Substitutions in a minibinder against UPF0102 protein BN685_00032

The target is UPF0102 protein BN685_00032 from Eubacteriales, or possibly one domain of it: MINQRQELGKEGEDFATNYLQKLGYEIIDRNFECKQGEIDIIAKDKNEYVFIEVKTRQNFHYGMPCEAVDERKQKHIWNATRYYIYSHKLEDQYIRIDVIEIYKRKNRFYLHHIKQIK

The starting design is a minibinder of 71 residues: MKVRYYFSLLDENGNVLEAGEFIMDLDEEEAFNIALGSRKALNRLAGNPEILAKIKEASFIIFDAEEVEDQ

In silico complex, binder last:
């Protein structure tokens, strides 16, 4: 049984991946999961490893992009990122954590790339 | 099917870096799945080096689409 959030999330992740590739990012991995959390896309932008969370929404009225990112979600991204860095021995690498927000409404599609979240 | 895309590339403050429109031929799946159609539209835009540079600078990418009537 496929739920609509999983299908929408997949479409959003595919768009985000294509977007990053067009910008010249190298896609290293997708859908990394660990006990501490998950990372939707792991990529390399020149000399930086970029850990990316993709947020997708069906309904514009529900909320604006940036509003979906809260402190609890940021903690999970950071924890999963630290685990990945340690387990893949990337401690000496430049790293960045990004969020890509995507939503669609009727015939309109939005992408918001938030680079280097704090 | 022919679809007219309107696009806007905005910086972090909402200033327009680039905007425009173009027509694309989409198959049925692409026309009824706005994410797939928008991906094809992005690929079209990224093929222009000047626009690609602005995509790299943008914080927001917005596509709006409408079906083109018979001509």

The site has two parts. A target helix presents Glu11, Phe15, Asn18, Tyr19, Lys22 and Leu23, largely to the binder's second helix. Beside it, the target's Lys104 to Lys115 form strands and a connecting loop, and the binder's third strand pairs with this stretch through backbone hydrogen bonds.

All structures and outcomes here are computed by a structural model and remain unverified by measurement. Each variant is built on and compared with the template, meaning the best design so far.

The first variant is F60Y, in the binder's third strand, where Phe60 rests against the target's His112. Applied to the template, it is predicted to disfavor binding strongly, and the model cannot place the variant reliably. Tyrosine adds only a hydroxyl, so this ring may sit where a polar tip finds no room or partner.

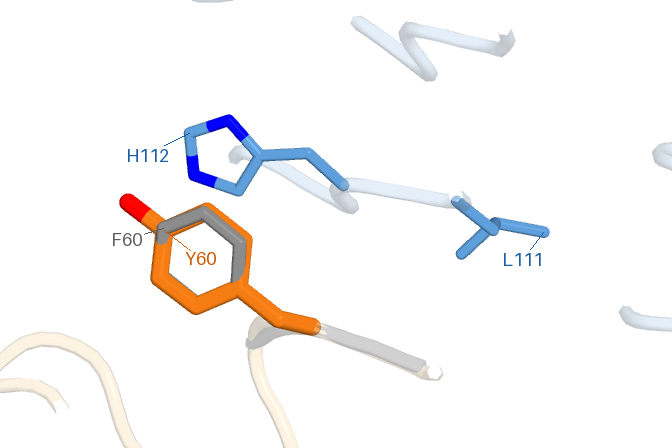
F60Y is overlaid on the template's pose near target Leu111 and His112, with the old side chain gray, the new one orange and target residues blue. Dashes in these pictures mark polar contacts in a single prediction; the discussion ignores those that don't recur across predictions.

E21S and D64E come together. The binder's Glu21, in the second strand, has no steady target contact, while its Asp64, in the third, forms a salt bridge with the target's Arg108. This variant's engagement with the target likely fades sharply, and no dependable pose emerges. Glutamate keeps the charge but may carry it too far out, although E21S could equally be responsible.

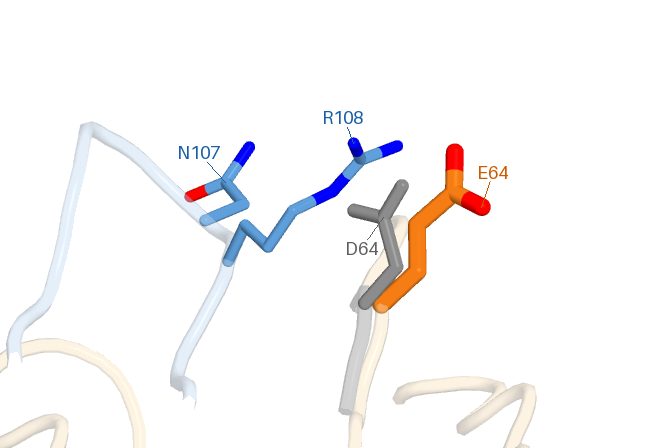
D64E is overlaid on the template's pose near target Asn107 and Arg108.

R39K alters the binder's second helix, where Arg39 lies against the target's Phe15 and Asn18. Summary for R39K: a large predicted setback, with the binding mode left unresolved. Positive charge alone seems insufficient. Arginine ends in a flat group that can lie along an aromatic ring, and lysine does not.

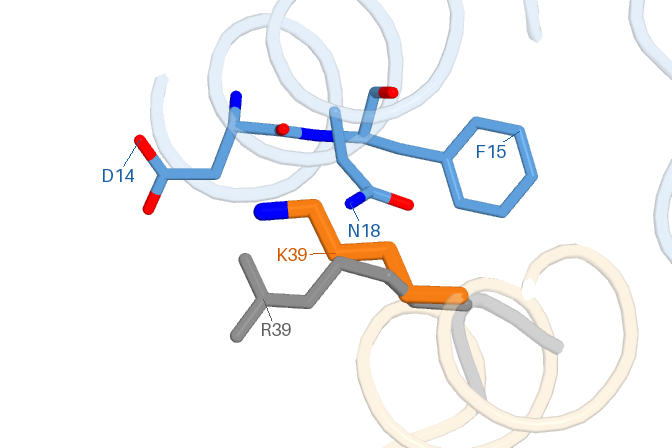
R39K is overlaid on the template's pose near target Asp14, Phe15 and Asn18.

S59N and I61V both fall in the binder's third strand. Ser59 pairs with the backbone of target His113, while Ile61 pairs with target Leu111 and nestles against that residue and Tyr19. Applied to the template, they are expected to disfavor binding heavily, and no trustworthy pose results. Valine may underfill the hydrophobic space, and asparagine is often a poor strand former, but the effects cannot be separated.

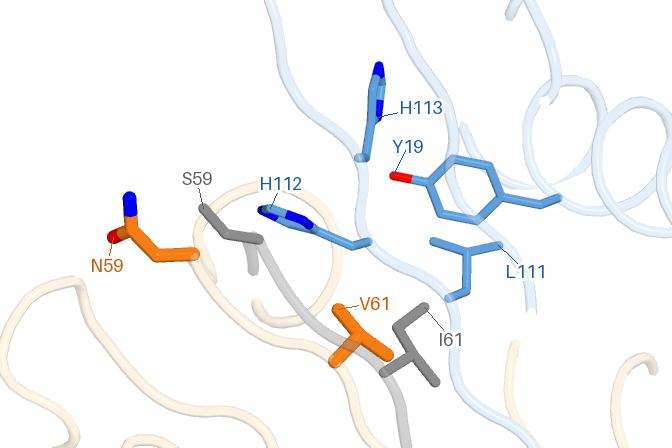
I61V and S59N are overlaid on the template's pose near target Tyr19, Leu111, His112 and His113.

N48D changes a binder loop residue that has no steady contact with the target. The variant's predicted engagement intensifies greatly, and it becomes the template. Asp48 also stays clear of the target, though the binder's Phe63 now leans on target Phe109. The contacts do not explain so large a gain; an effect on the loop's shape or the binder's overall charge is possible.

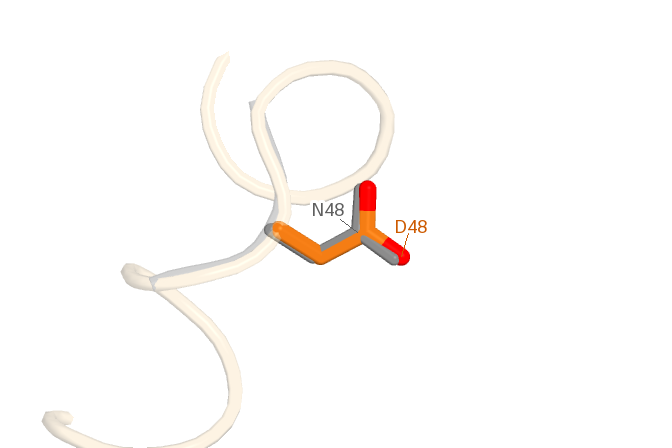
N48D is shown with no target residue near enough to be drawn.

F63Y modifies that third-strand Phe63, which meets the target's Phe109 through both backbone pairing and side-chain packing. Summary for F63Y: a major setback in the model, which finds no reliable placement. The added hydroxyl may be pushed into nonpolar surroundings, where it would give up water without gaining a hydrogen bond.

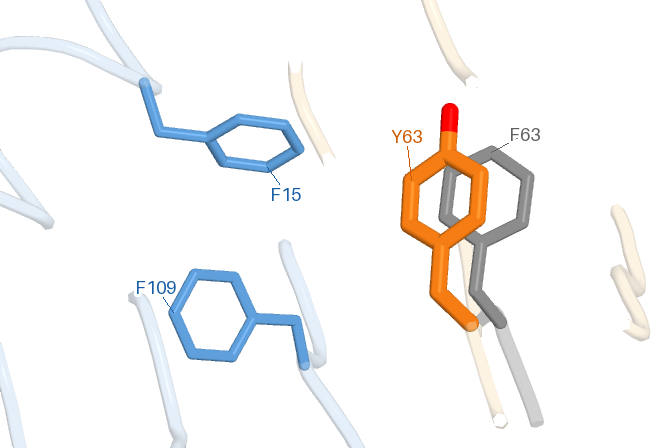
F63Y is shown with target Phe15 and Phe109.

I62L and D64S flank that position. The binder's Ile62 touches target Tyr110, and its Asp64 holds the salt bridge to target Arg108. On the template, the pair is predicted to disfavor binding severely, leaving the pose uncertain. Serine cannot form a salt bridge, and leucine lacks the beta branching that suits strands. Both variants that replace Asp64 fare badly, which suggests it matters, though neither isolates it.

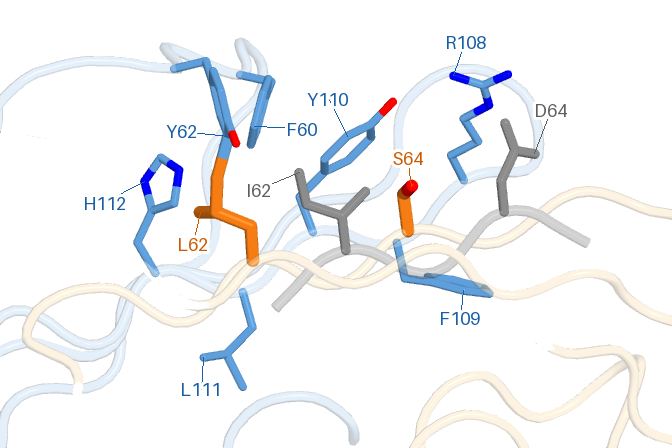
I62L and D64S are shown with target residues including Arg108, Phe109 and Tyr110.

A35D sits in the binder's second helix, where Ala35 touches the target's Phe109. Engagement with the target likely fades steeply, and the model settles on no credible complex. A carboxylate is plausibly a poor neighbor for both that aromatic ring and the target's nearby, negatively charged Glu11.

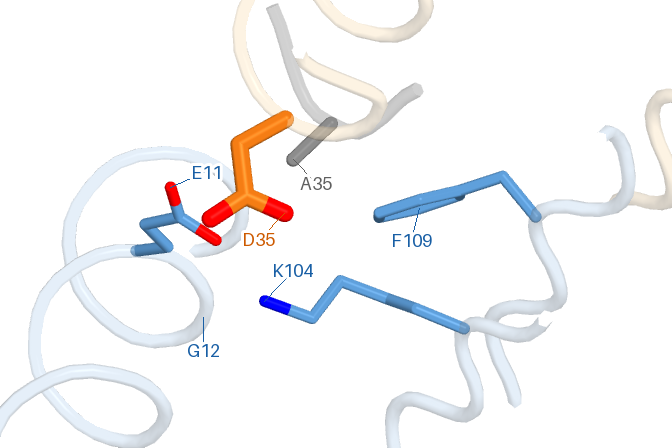
A35D is overlaid on the template's pose near target Glu11, Lys104 and Phe109.

R39H and S59G revisit the binder's Arg39, against target Phe15 and Asn18, and its Ser59, paired with target His113. Summary for the pair: a predicted setback. His39 keeps both neighbors and adds a hydrogen bond to Asn18, Gly59 keeps the backbone pairing, and the binder's Phe60 gains contact with target Tyr62. These contacts do not account for the decline. Glycine may loosen the strand, or histidine may cover Phe15 less well.

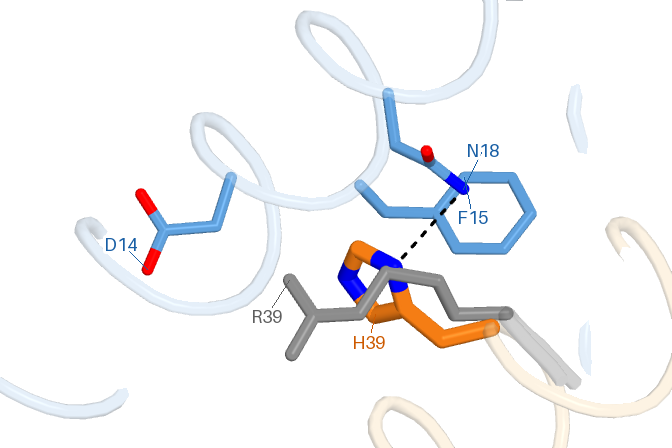
R39H is shown with target Asp14, Phe15 and Asn18.

R39Y replaces the same arginine beside target Phe15 and Asn18, together with E69P, in a loop near the binder's end that has no steady target contact. Applied to the template, they are predicted to be roughly binding-neutral, and they are not carried forward. Tyr39 keeps the arginine's partners, and Pro69 stays off the target. The binder's Ala35 gains contact with target Glu11, while its Lys56 loses a hydrogen bond to the backbone of target Lys115 and its Ile61 loses packing with target Leu111. Across the variants at position 39, a broad, flat side chain appears to matter more than charge.

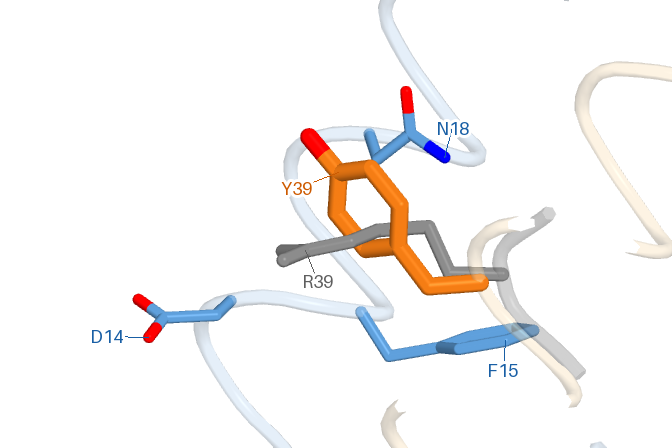
R39Y is shown with target Asp14, Phe15 and Asn18.

S38T adds a methyl group in the binder's second helix, where Ser38 abuts the target's Phe109. This variant's engagement likely fades markedly. Thr38 still touches Phe109, but the pose shifts and the binder's Ala35 loses its contact with that ring. The helix seems to approach so closely here that even a little added bulk displaces it.

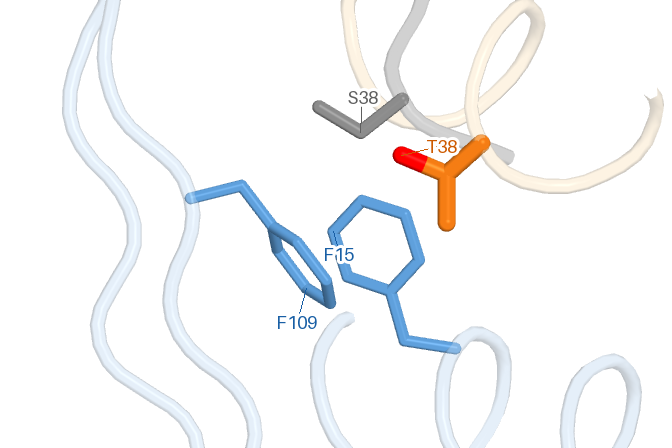
S38T is shown with target Phe15 and Phe109.

I34Y lies at the start of the same helix, where Ile34 fits against the target's Lys104, Asn107, Arg108 and Phe109. Summary for I34Y: a setback in predicted binding. Tyr34 reaches only Asn107 and Arg108, and the binder's Ala35 again parts from Phe109. A long, flat ring probably cannot settle into a recess that suits compact, branched isoleucine.

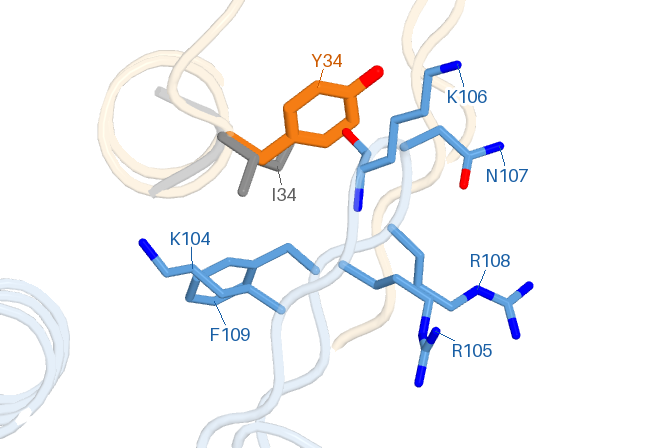
I34Y is shown with target Lys104, Asn107, Arg108 and Phe109.

N43H is farther along that helix, where the binder's Asn43 hydrogen-bonds to target Asn18 and brushes target Lys22. Applied to the template, it is computed to disfavor binding strongly, with no well-defined pose. Histidine can also form hydrogen bonds, but its larger ring may not reproduce the amide's geometry.

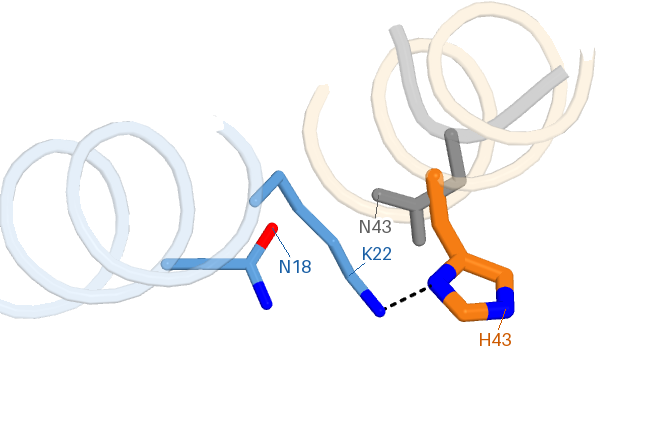
N43H is shown with target Asn18 and Lys22.

D27T and A35I are made together. The binder's Asp27 is a loop residue without steady target contact, and its Ala35 touches target Phe109. The variant's engagement likely intensifies, and it becomes the template, retaining N48D. Thr27 remains off the interface, whereas Ile35 reaches the target's Glu11, Phe15 and Lys104 as well as Phe109. A larger nonpolar side chain plausibly fills space that alanine leaves open, without aspartate's charge, though D27T may share the credit.

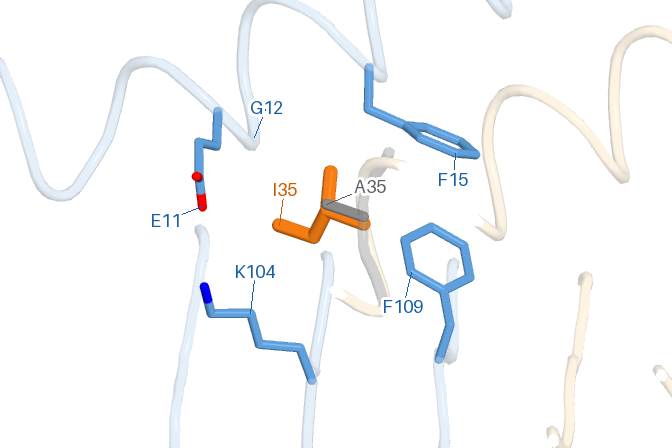
A35I is shown with target Glu11, Phe15, Lys104 and Phe109.

I35V shortens the binder side chain now lying among target Glu11, Phe15, Lys104 and Phe109, while F63H replaces the binder ring that also meets Phe109. Summary for the pair: a large expected setback, with no convincing pose. Valine may lose some packing, but the still smaller alanine is tolerated there. Suspicion therefore leans toward the polar histidine, in keeping with F63Y, although neither substitution is tested alone.

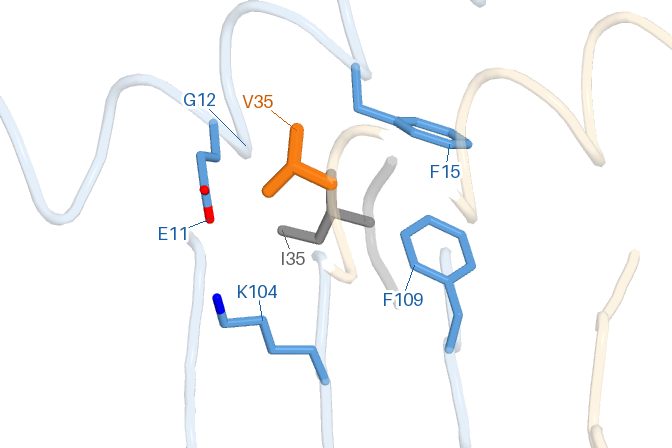
I35V is overlaid on the template's pose near target Glu11, Phe15, Lys104 and Phe109.

L42D and F60H involve both parts of the site. The binder's helical Leu42 lies against target Phe15 and Tyr19, and its Phe60 against target Tyr110 and His112. Applied to the template, they are predicted to disfavor binding greatly. The binder adopts a different pose, in which Asp42 has no steady target contact and His60 hydrogen-bonds to target His112 and touches it and Ile114. Putting a charge against the aromatic patch is a likely cause, though F60Y suggests that position 60 also resists polarity.

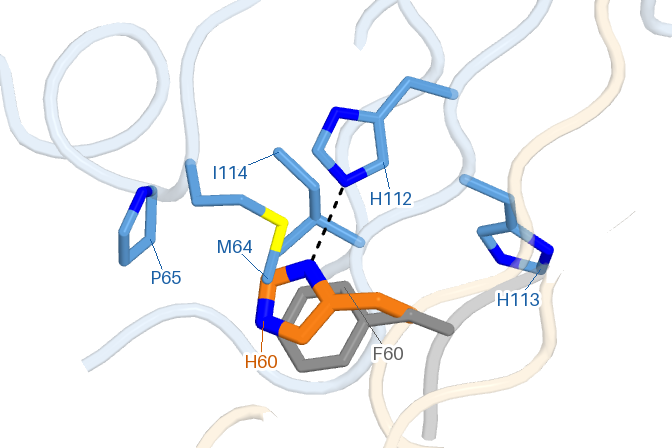
F60H is shown near target His112, His113 and Ile114, with the old binder overlaid on the new pose.

N33R is in the loop just before the binder's second helix, where Asn33 hydrogen-bonds to the target's Glu11. Engagement likely fades substantially, even though Arg33 forms a salt bridge with that glutamate. The contacts offer no explanation. Asparagine often caps the start of a helix, so arginine may sacrifice local structure for an exposed charge pair worth little.

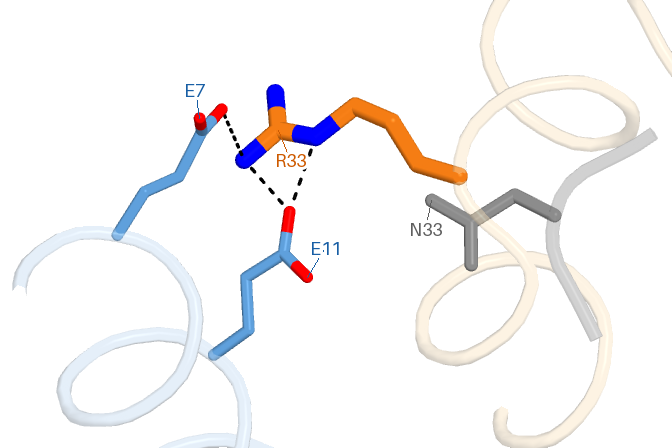
N33R is shown with target Glu7 and Glu11.

S38H returns to the binder's Ser38, which in this template touches target Phe15 and Phe109. Summary for S38H: a large predicted setback. The pose shifts, and His38 has no steady target contact. The binder also loses the Asn33 hydrogen bond to target Glu11, the Ile34 contact with target Arg108 and the Ile35 contact with target Lys104. As with threonine, there appears to be too little room.

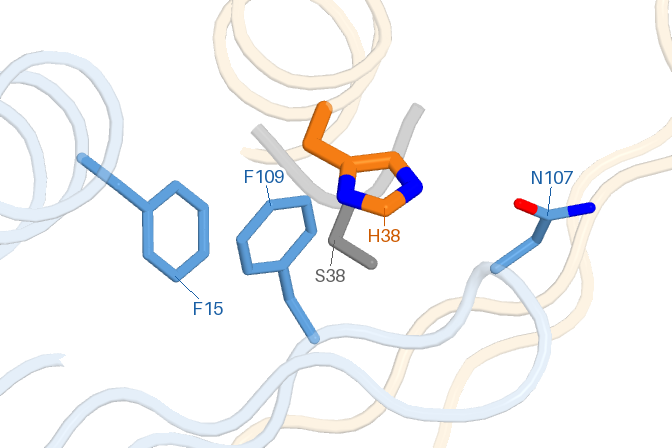
S38H is shown with target Phe15, Asn107 and Phe109.

The best design overall carries D27T, A35I and N48D. It has a confidently modelled interface and is predicted to bind far better than the start: MKVRYYFSLLDENGNVLEAGEFIMDLTEEEAFNIILGSRKALNRLAGDPEILAKIKEASFIIFDAEEVEDQ

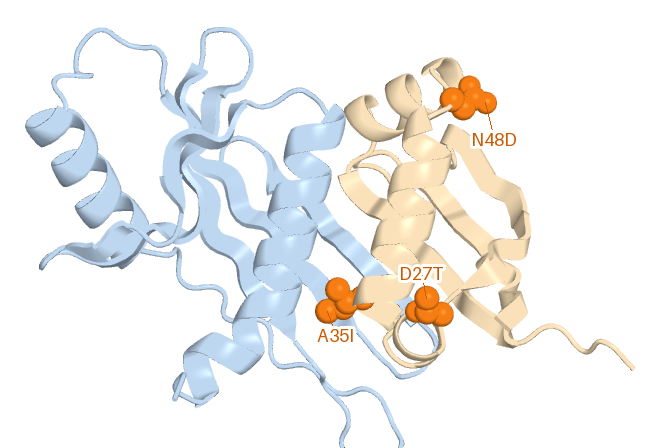
The final complex has the target in pale blue and the binder in pale orange, with side chains that differ from the start as orange spheres.

The predictions favor a binder that covers the target's Phe15, Tyr19 and Phe109 with closely fitted nonpolar side chains while pairing a strand with the target's Asn107 to His113. On the binder's helix, they favor isoleucine at 34 and probably 35, leucine at 42, a residue as small as serine at 38, and a broad, flat side chain such as arginine or perhaps tyrosine at 39. Asparagines at 33 and 43 suit the target's Glu11 and Asn18.

On the binder's strand, they favor phenylalanine at 60 and 63 and, on evidence from paired substitutions, keeping Ser59, Ile61, Ile62 and the Asp64 that meets target Arg108. Away from the interface, they favor aspartate at 48, for reasons that remain unclear. They argue against negative charge beside the aromatic patch, polar groups on the strand's rings, extra bulk at 38, and assuming that a similar side chain or an added salt bridge is safe.